# Nanobody variants against a DUF2188 domain-containing protein

The target, a DUF2188 domain-containing protein from Actinomycetes: MPNGDVHTVHRDGTWLNEVEGQHAPLDGTFDRKDDAVAAGRKDADARGVEHVIHGLDGQIHEKNSHGHDPRNVPG

The starting nanobody, numbered sequentially along its chain: QLQLVESGGGLVQAGGSMRLSCAASGSISNQAMGWHRQAPGKQRELVAAIAKGDTEYDDSVKGRFTISRDNTKNTVYLQMNSLKVEDTAVYYCARYQSSYYGSETYWGQGTQVTVSS

Predicted starting complex, target first:
């Protein structure tokens, strides 16, 4: 089974998650980036792969390696 | 064939405001759109981007610049307030198409913004 990283990308007006080496995106499209990121994180964790988050401009803005929330902001 | 035409640039004093417009020849309602800028001797850099439910800003412009759009006019705007000399650049409108393999970016011709001290 493919074990490619999960990518959160914006395409055609929605956010979605794609797996490297797979035909079709993962199920679900999202209007909000945060919702897509949450779903993509869950899938990447279940698959044991990295979660790569792209900005609206297509550039990689964040890459997470099975880790803790790197954007933890104190109260 | 999508065309992007920027307007609204010019000369402005530091501390001033300016609004850029980007008219698209086709619908932008399902597109991610943005503004980039290129100062002399520098690489083109992202300023702001907008899609249906999200906006993104470079840290250097947060709180001063606002991206917006009017889908009925197929137009994207960049409101620039509290302008600084370092905001001087050619500003380019962009449309993005992305996948994990990479992205395609479609550019306008650019409009010059010059901020004088």
């Amino acid at each position: 089974m493919p074990n490619g990283d999960v990518h959160t990308v914006h395409r055609d007006g929605t956010w979605l998650n794609e797996v490297e080496g797979q035909h079709a995106p993962l199920d679900g499209t999202f209007d909000r980036k945060d919702d897509a990121v949450a779903a993509g994180r869950k899938d990447a964790d279940a698959r044991g792969v990295e979660h790569v988050i792209h900005g609206l401009d297509g550039q990689i803005h964040e890459k997470n390696s099975h880790g803790h929330d790197p954007r933890n902001v104190p109260g | 064939q999508l065309q992007l035409v920027e307007s609204g640039g010019g000369l402005v004093q530091a501390g001033g405001s300016m609004r850029l417009s980007c008219a698209a020849s086709g619908s932008i309602s399902n597109q991610a759109m943005g503004w980039h800028r290129q100062a002399p001797g520098k690489q083109r850099e992202l300023v702001a981007a907008i899609a249906k439910g999200d906006t993104e800003y470079d840290d250097s412009v947060k709180g001063r610049f606002t991206i917006s759009r009017d889908n009925t006019k197929n137009t994207v705007y960049l409101q620039m307030n509290s302008l600084k000399v370092e905001d001087t650049a050619v500003y380019y409108c962009a449309r993005y198409q992305s996948s994990y393999y990479g992205s395609e970016t479609y550019w306008g011709q650019g409009t010059q913004v010059t901020v004088s001290s």

All structures and binding effects described here come from computer prediction, not laboratory measurement.

## Gly53→Tyr

How would you describe the impact of Gly53→Tyr on binding?

Positive, according to the prediction. In the binder's CDR2, Gly53 offers only a backbone hydrogen bond to target Arg32. Tyrosine adds a broad side chain that rests against target Asp31 and Arg32, and covering this loop may be what helps. This variant becomes the incumbent, the design on which further mutations are made.

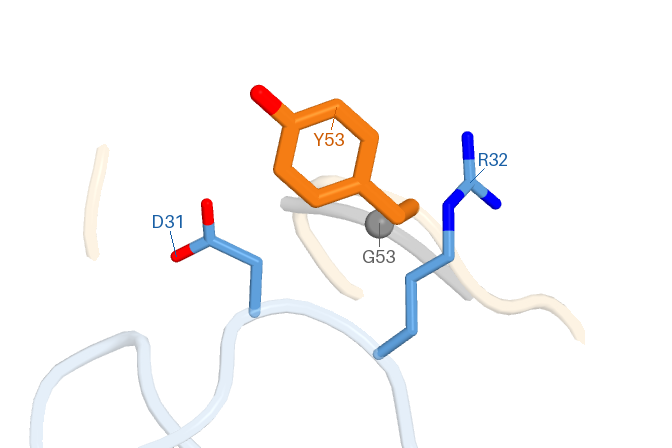
Gly53→Tyr, with the old residue in gray, the new side chain in orange, and target Asp31 and Arg32 in blue. The close-ups each come from a single predicted structure, whose polar contacts are dashed; some don't hold up in repeat predictions, and the text doesn't count them.

## Ala49→Ser and Ala51→Lys

Is binding better after Ala49→Ser and Ala51→Lys, or not?

It is predicted to be far worse. Both CDR2 alanines lie against target Leu56, and Ala51 also meets target His10. The variant cannot be placed reliably on the target, so its contacts are unknown. A hydroxyl and a long, charged side chain may suit this nonpolar spot poorly, but their effects cannot be separated. Both alanines stay.

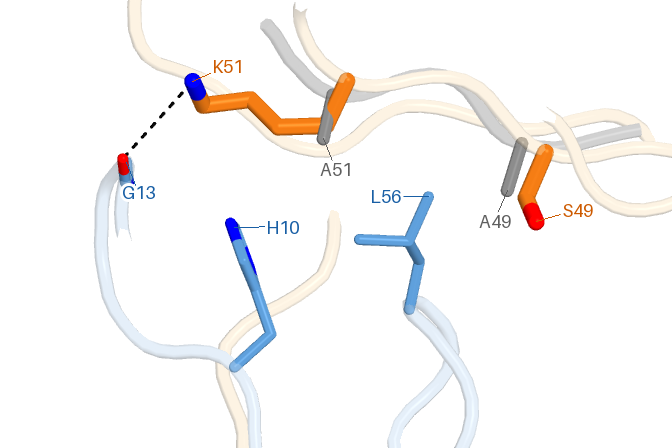
Ala49→Ser and Ala51→Lys with target His10, Gly13 and Leu56.

## Asn30→Ser

Does Asn30→Ser sacrifice binding strength?

No, predicted strength is roughly preserved. This CDR1 position forms a hydrogen bond with target Gly13, backbone to backbone, and serine keeps it. That probably explains why the swap matters so little. The incumbent retains Asn30.

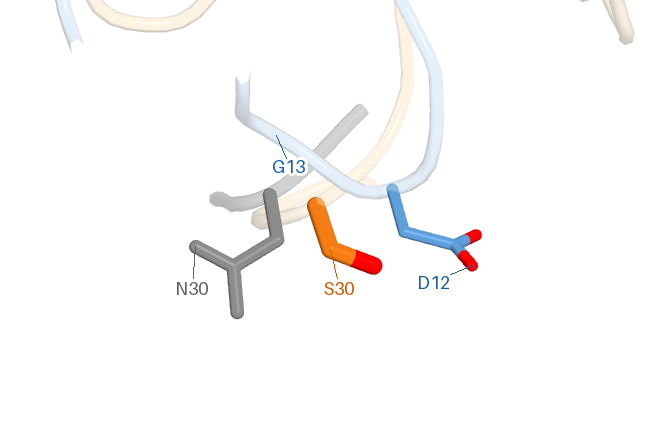
Asn30→Ser with target Asp12 and Gly13.

## Ala49→Ile

What happens to binding of the target when the binder carries Ala49→Ile?

Binding is expected to deteriorate. Isoleucine still touches target Leu56 and also reaches Asp57, while CDR3 gains hydrogen bonds to target Arg11 and Gln22. However, binder Leu46, Ala51 and Tyr53 lose their packing against target Asp57, His10 and Arg32, respectively. The extra bulk seems to shift how the nanobody sits, and Ala49 stays.

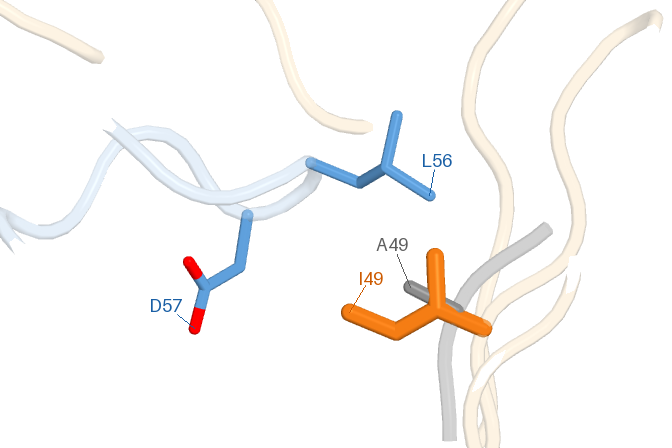
Ala49→Ile with target Leu56 and Asp57.

## Ala51→Tyr and Tyr96→Trp

Is the pairing of Ala51→Tyr and Tyr96→Trp beneficial, detrimental or neutral?

Strongly detrimental, as modelled. In the incumbent, Ala51 fits against target His10 and Leu56, and Tyr96 of CDR3 against target Leu56 and Asp57. No dependable bound structure emerges for the variant. Enlarging both side chains around the same leucine plausibly overcrowds it, and neither mutation is kept.

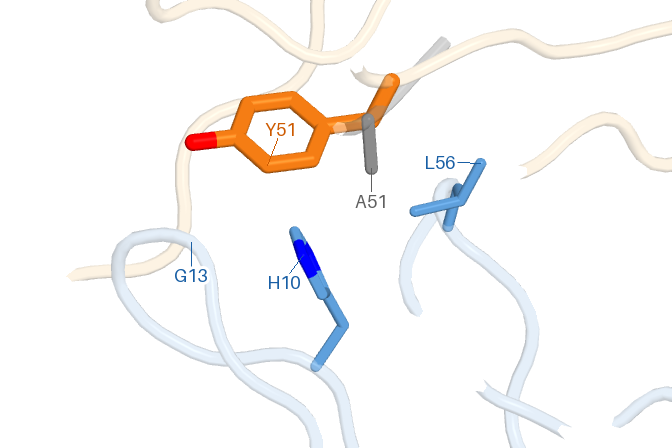
Ala51→Tyr with target His10, Gly13 and Leu56.

## Tyr53→Asp and Glu56→Phe

What impact do Tyr53→Asp and Glu56→Phe have on binding?

A negligible one, the prediction suggests. Binder Asp53 gives up target Arg32 and sits against the similarly charged Asp31. Phenylalanine finds no stable partner, whereas binder Glu56 forms a salt bridge with target Lys33 and contacts target Gly55 and Leu56. Binder Asn30 also loses its bond to target Gly13.

Other changes may compensate: binder Lys52 gains a salt bridge with target Asp31, binder Gln31 meets target Asp12, and a negative charge beside target Asp57 disappears. The incumbent stands.

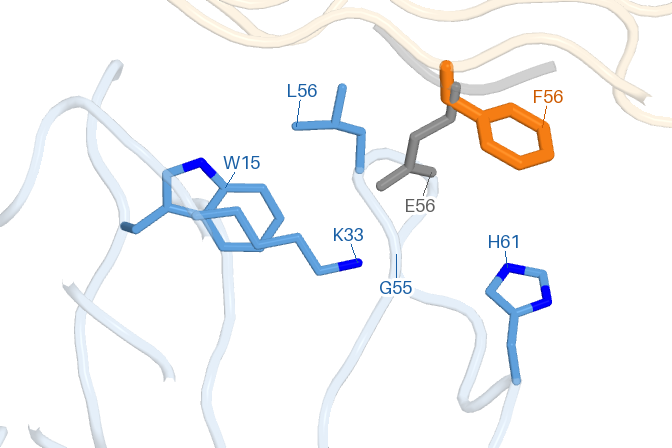
Glu56→Phe with target Trp15, Lys33, Gly55, Leu56 and His61.

## Ala51→Asn

Is binding better after Ala51→Asn?

Not better; it is computed to be about unchanged. Asparagine stays against target Leu56 and replaces alanine's packing against target His10 with a hydrogen bond. Losses in CDR3 may offset this, as Gln97 releases target Asp12, and Tyr100 loses its contact with target His7 and its bond to Glu18. A modest polar side chain appears tolerable here, but Ala51 remains.

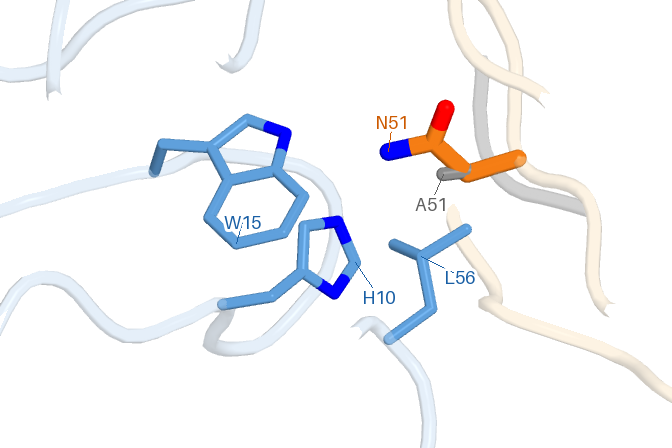
Ala51→Asn with target His10, Trp15 and Leu56.

## Ala51→Ile and Ser99→Ile

Do Ala51→Ile and Ser99→Ile cost binding strength?

Yes, predicted strength falls. Ile51 touches target His10 and Leu56, as alanine does. In CDR3, Ser99 only brushes the target, and Ile99 merely grazes target Arg11. Neighbouring binder residues Gln97 and Tyr100 lose hydrogen bonds to target Asp12, Glu18 and Gly21, suggesting that one or both branched side chains unsettle the loop. Neither is adopted.

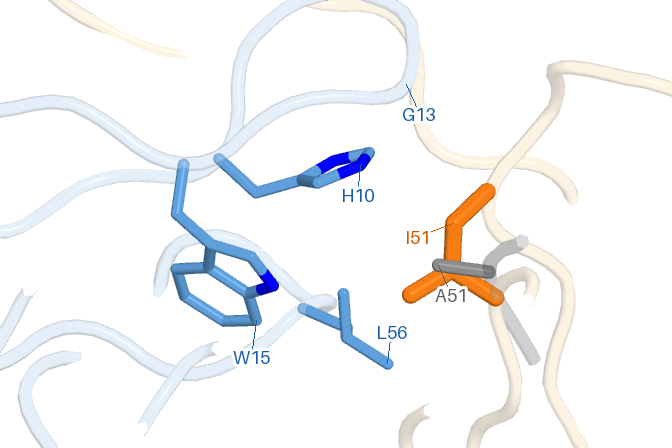
Ala51→Ile with target His10, Gly13, Trp15 and Leu56.

## Ala49→Val and Gln97→Glu

What happens when the binder carries Ala49→Val and Gln97→Glu?

Modelled binding deteriorates. Valine preserves the contact with target Leu56, but as with isoleucine here, binder Leu46 and Tyr53 lose their packing against target Asp57 and Arg32. Binder Gln97 lies along target Arg11 and hydrogen-bonds to Asp12, while glutamate holds neither, perhaps because the aspartate repels it. Either mutation could be responsible, and both are dropped.

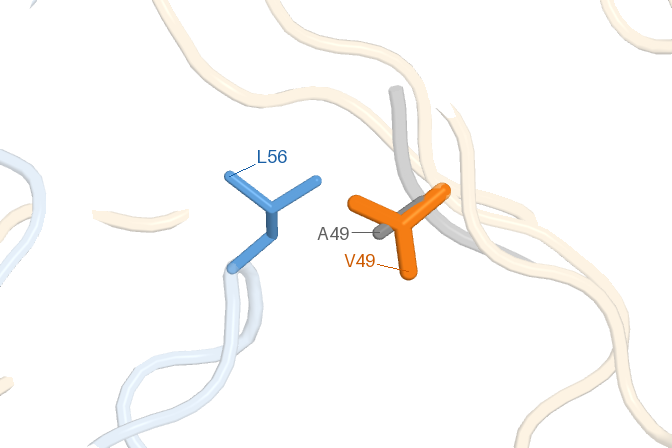
Ala49→Val with target Leu56.

## Ala32→Met

Which label fits Ala32→Met: beneficial, detrimental or neutral?

Detrimental, by prediction. At this CDR1 position, both side chains touch target His10 and Leu56. With methionine, CDR3 gains hydrogen bonds to target Arg11, but the binder loses those from Asn30 to target Gly13 and from Gln97 to target Asp12. The longer side chain probably pushes the surrounding loops out of position, so Ala32 stays.

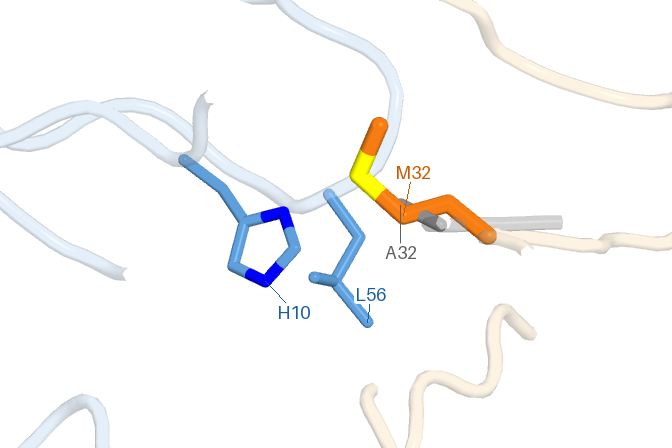
Ala32→Met with target His10 and Leu56.

## Ala32→Ile and Glu56→Trp

How would you describe the effect of Ala32→Ile with Glu56→Trp?

Sharply negative in the prediction. The pair adds bulk where binder Ala32 meets target His10 and Leu56, and removes the binder's salt bridge to target Lys33. The variant's placement is too uncertain to reveal new contacts, so crowding and lost charge pairing are only plausible causes. The incumbent is unchanged.

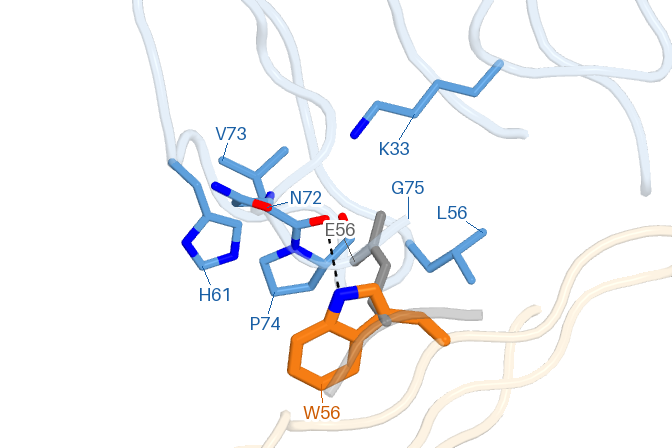
Glu56→Trp with target Lys33, Leu56, His61 and Asn72 through Gly75.

## Gln31→Tyr and Tyr100→His

Is binding better after Gln31→Tyr and Tyr100→His, or not?

Yes, it is predicted to be far better. In CDR1, Gln31 has no lasting contact, and tyrosine only skims target His10. In CDR3, His100 keeps tyrosine's packing against target His7, Glu18 and Glu20 and its backbone bond to Glu18. It trades a hydrogen bond to target Gly21 for one between its ring and Glu18.

These modest differences do not fully explain so large a gain, and neither mutation can be credited alone. Both enter the new incumbent.

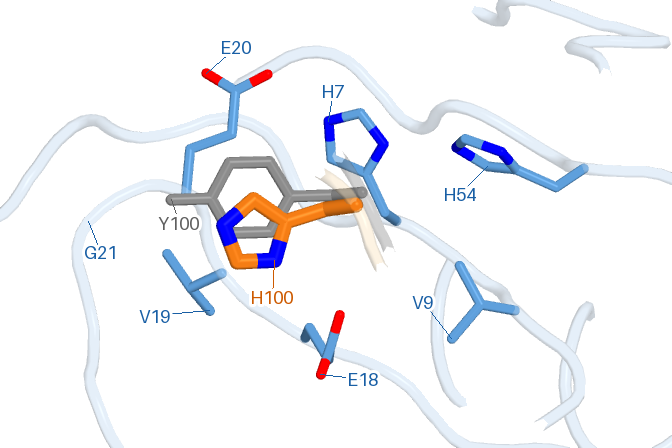
Tyr100→His with nearby target residues, including His7, Glu18, Glu20 and Gly21.

## Tyr53→Asn and Thr55→Val

Do Tyr53→Asn and Thr55→Val sacrifice binding strength?

Yes, strength is expected to drop. Asn53 touches target Asp31 and hydrogen-bonds to its backbone, but lacks tyrosine's contact with Arg32. Also in CDR2, Thr55 lightly touches target Leu56, while valine makes no consistent contact. Losing the ring may matter, though the earlier variant with Asp53 tolerates that loss, so the cause is unclear. Tyr53 and Thr55 stay.

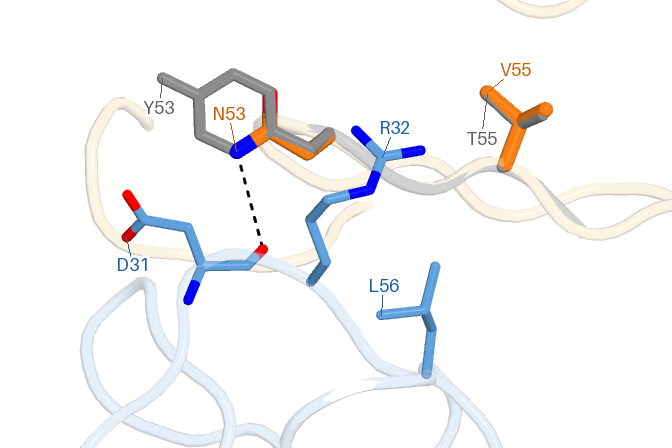
Tyr53→Asn and Thr55→Val with target Asp31, Arg32 and Leu56.

## Ser98→Tyr

What happens to binding when CDR3 carries Ser98→Tyr?

Computed binding weakens. Ser98 bonds through its backbone to target Arg11. Tyrosine instead lies against target Asp57 and Gly58, bonding to the Asp57 backbone. Meanwhile, binder Gln97 loses target Arg11 and Asp12, and binder His100 loses target His7. The large ring apparently draws CDR3 away from more useful partners, and Ser98 is retained.

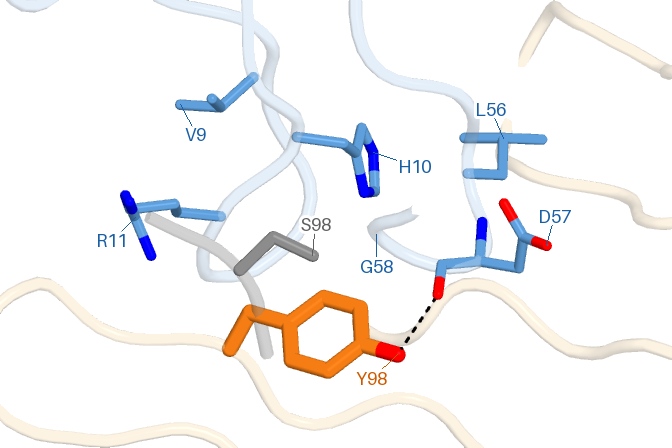
Ser98→Tyr with target Val9, His10, Arg11, Leu56, Asp57 and Gly58.

## Tyr96→Thr and His100→Tyr

Taken together, are Tyr96→Thr and His100→Tyr beneficial, detrimental or neutral?

Beneficial, as predicted. The smaller Thr96 keeps tyrosine's contact with target Asp57 but not with Leu56. The restored Tyr100 again bonds to the backbone of target Gly21, in place of histidine's side-chain bond to Glu18. Binder Ser98 also gains a hydrogen bond with target His10, backbone to backbone, hinting that CDR3 settles closer to that strand.

Both mutations are carried forward. Their shares are unknown, but the earlier predicted gain evidently can be sustained without His100.

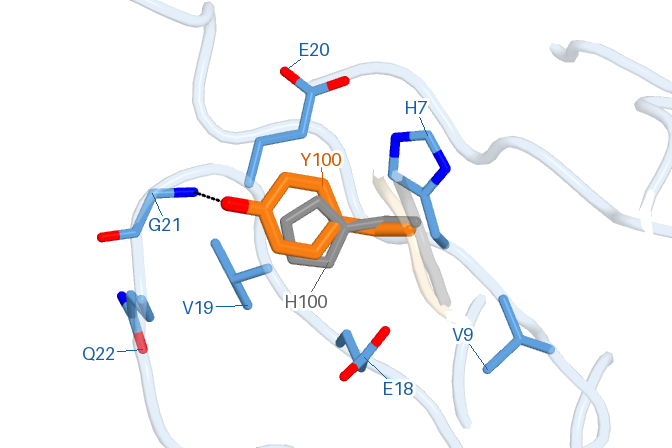
His100→Tyr with target His7, Val9 and Glu18 through Gln22.

## Ser103→Thr

What is the impact of Ser103→Thr on binding?

Negligible, as modelled. Ser103 in CDR3 sits at the fringe of target Asp57, Gly58 and Gln59. Threonine, with its extra methyl group, makes firmer contact with Gly58, but this seems too small an addition to matter. The incumbent keeps serine.

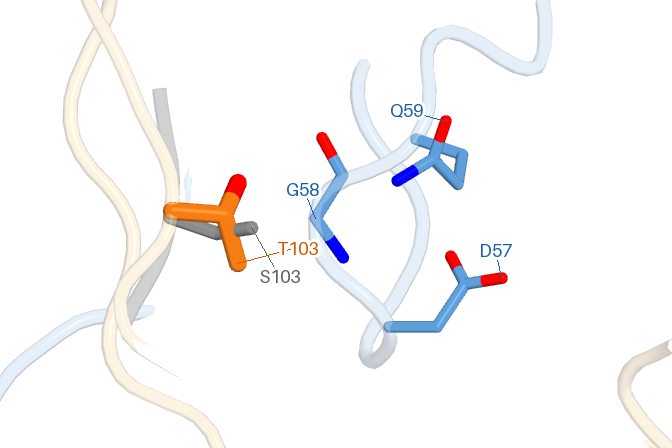
Ser103→Thr with target Asp57, Gly58 and Gln59.

## Ala32→Gln and Gln97→Asn

Is binding better with Ala32→Gln and Gln97→Asn?

No, the prediction is much worse. Binder Gln32 still touches target Leu56 and adds a bond to its backbone, while Asn97 preserves the contacts with target Arg11 and Asp12. Binder Lys52 even gains a salt bridge with target Asp31. Yet binder Asn30 loses target Asp12 and Gly13, and Thr96 loses target Asp57.

The lost Gly13 bond echoes Ala32→Met and suggests crowding at binder position 32, although Asn97 may contribute. Neither mutation is kept.

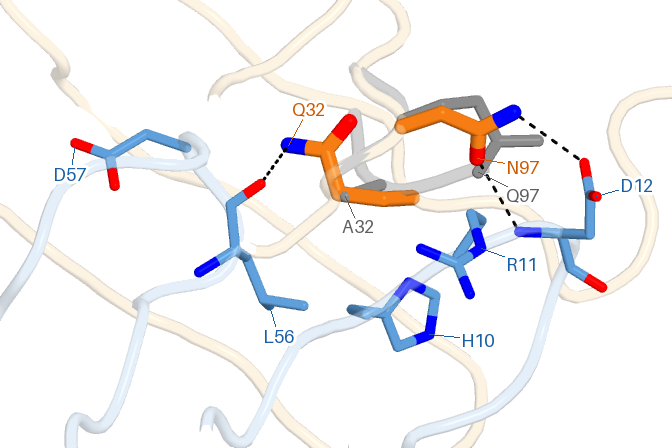
Ala32→Gln and Gln97→Asn with target His10, Arg11, Asp12, Leu56 and Asp57.

## Thr96→Asn and Ser98→Lys

Do Thr96→Asn and Ser98→Lys give up binding strength?

Yes, a large loss is predicted. Asn96 maintains contact with target Asp57 and adds a bond to the Leu56 backbone. Lys98 reaches target Val9 and still bonds to Arg11, but loses serine's backbone pairing with target His10. A long, positive side chain may fit poorly beside this arginine-bearing strand, though the variant does not isolate that effect. The incumbent stands.

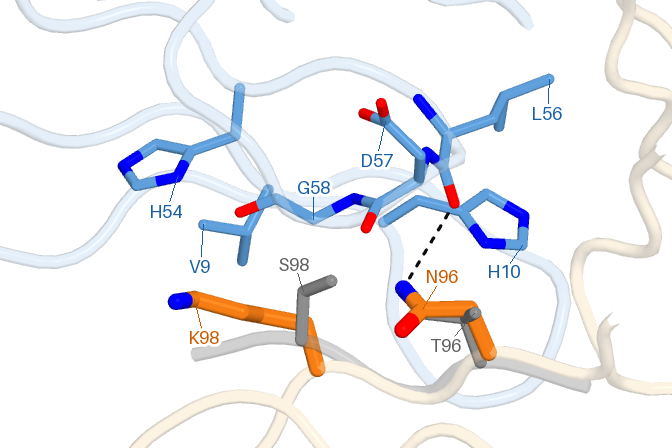
Thr96→Asn and Ser98→Lys with target Val9, His10, His54 and Leu56 through Gly58.

## The final design

The best design overall carries Gln31→Tyr, Gly53→Tyr and Tyr96→Thr, with position 100 back at its original tyrosine. It is predicted to bind far better than the start, and its interface is modelled with confidence.

Its sequence: QLQLVESGGGLVQAGGSMRLSCAASGSISNYAMGWHRQAPGKQRELVAAIAKYDTEYDDSVKGRFTISRDNTKNTVYLQMNSLKVEDTAVYYCARTQSSYYGSETYWGQGTQVTVSS

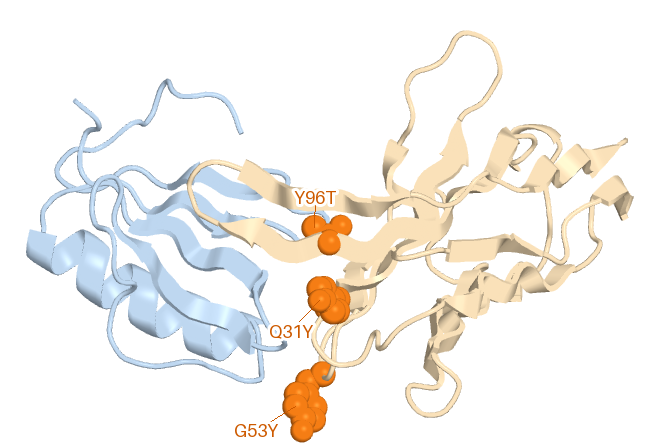
The whole final complex, with the target in pale blue, the binder in pale orange, and side chains that differ from the start as orange spheres.

## What does this target want from a binder?

Around target Leu56, the predictions favor small side chains: alanine at binder positions 32, 49 and 51. Asparagine is tolerated at 51, but every other variant that replaces one of these alanines fares worse.

In CDR3, they favor Gln97 against target Arg11 and Asp12, a small Ser98 whose backbone bonds to target His10 and Arg11, and tyrosine or histidine at 100 against target His7, Glu18 and Glu20. The compact Thr96 beside target Asp57 and Tyr31 in CDR1 both belong to improved variants, though neither is tested alone.

In CDR2, they prefer tyrosine to glycine at 53, over target Asp31 and Arg32. Binder Asp54 bonds to target Trp15 and the Lys33 backbone, and binder Glu56 pairs with that lysine's charge, although one variant loses this salt bridge without net cost.

Above all, the predictions argue against added bulk at binder positions 32, 49 and 98, where a larger side chain can make new contacts while costing the binder established ones elsewhere.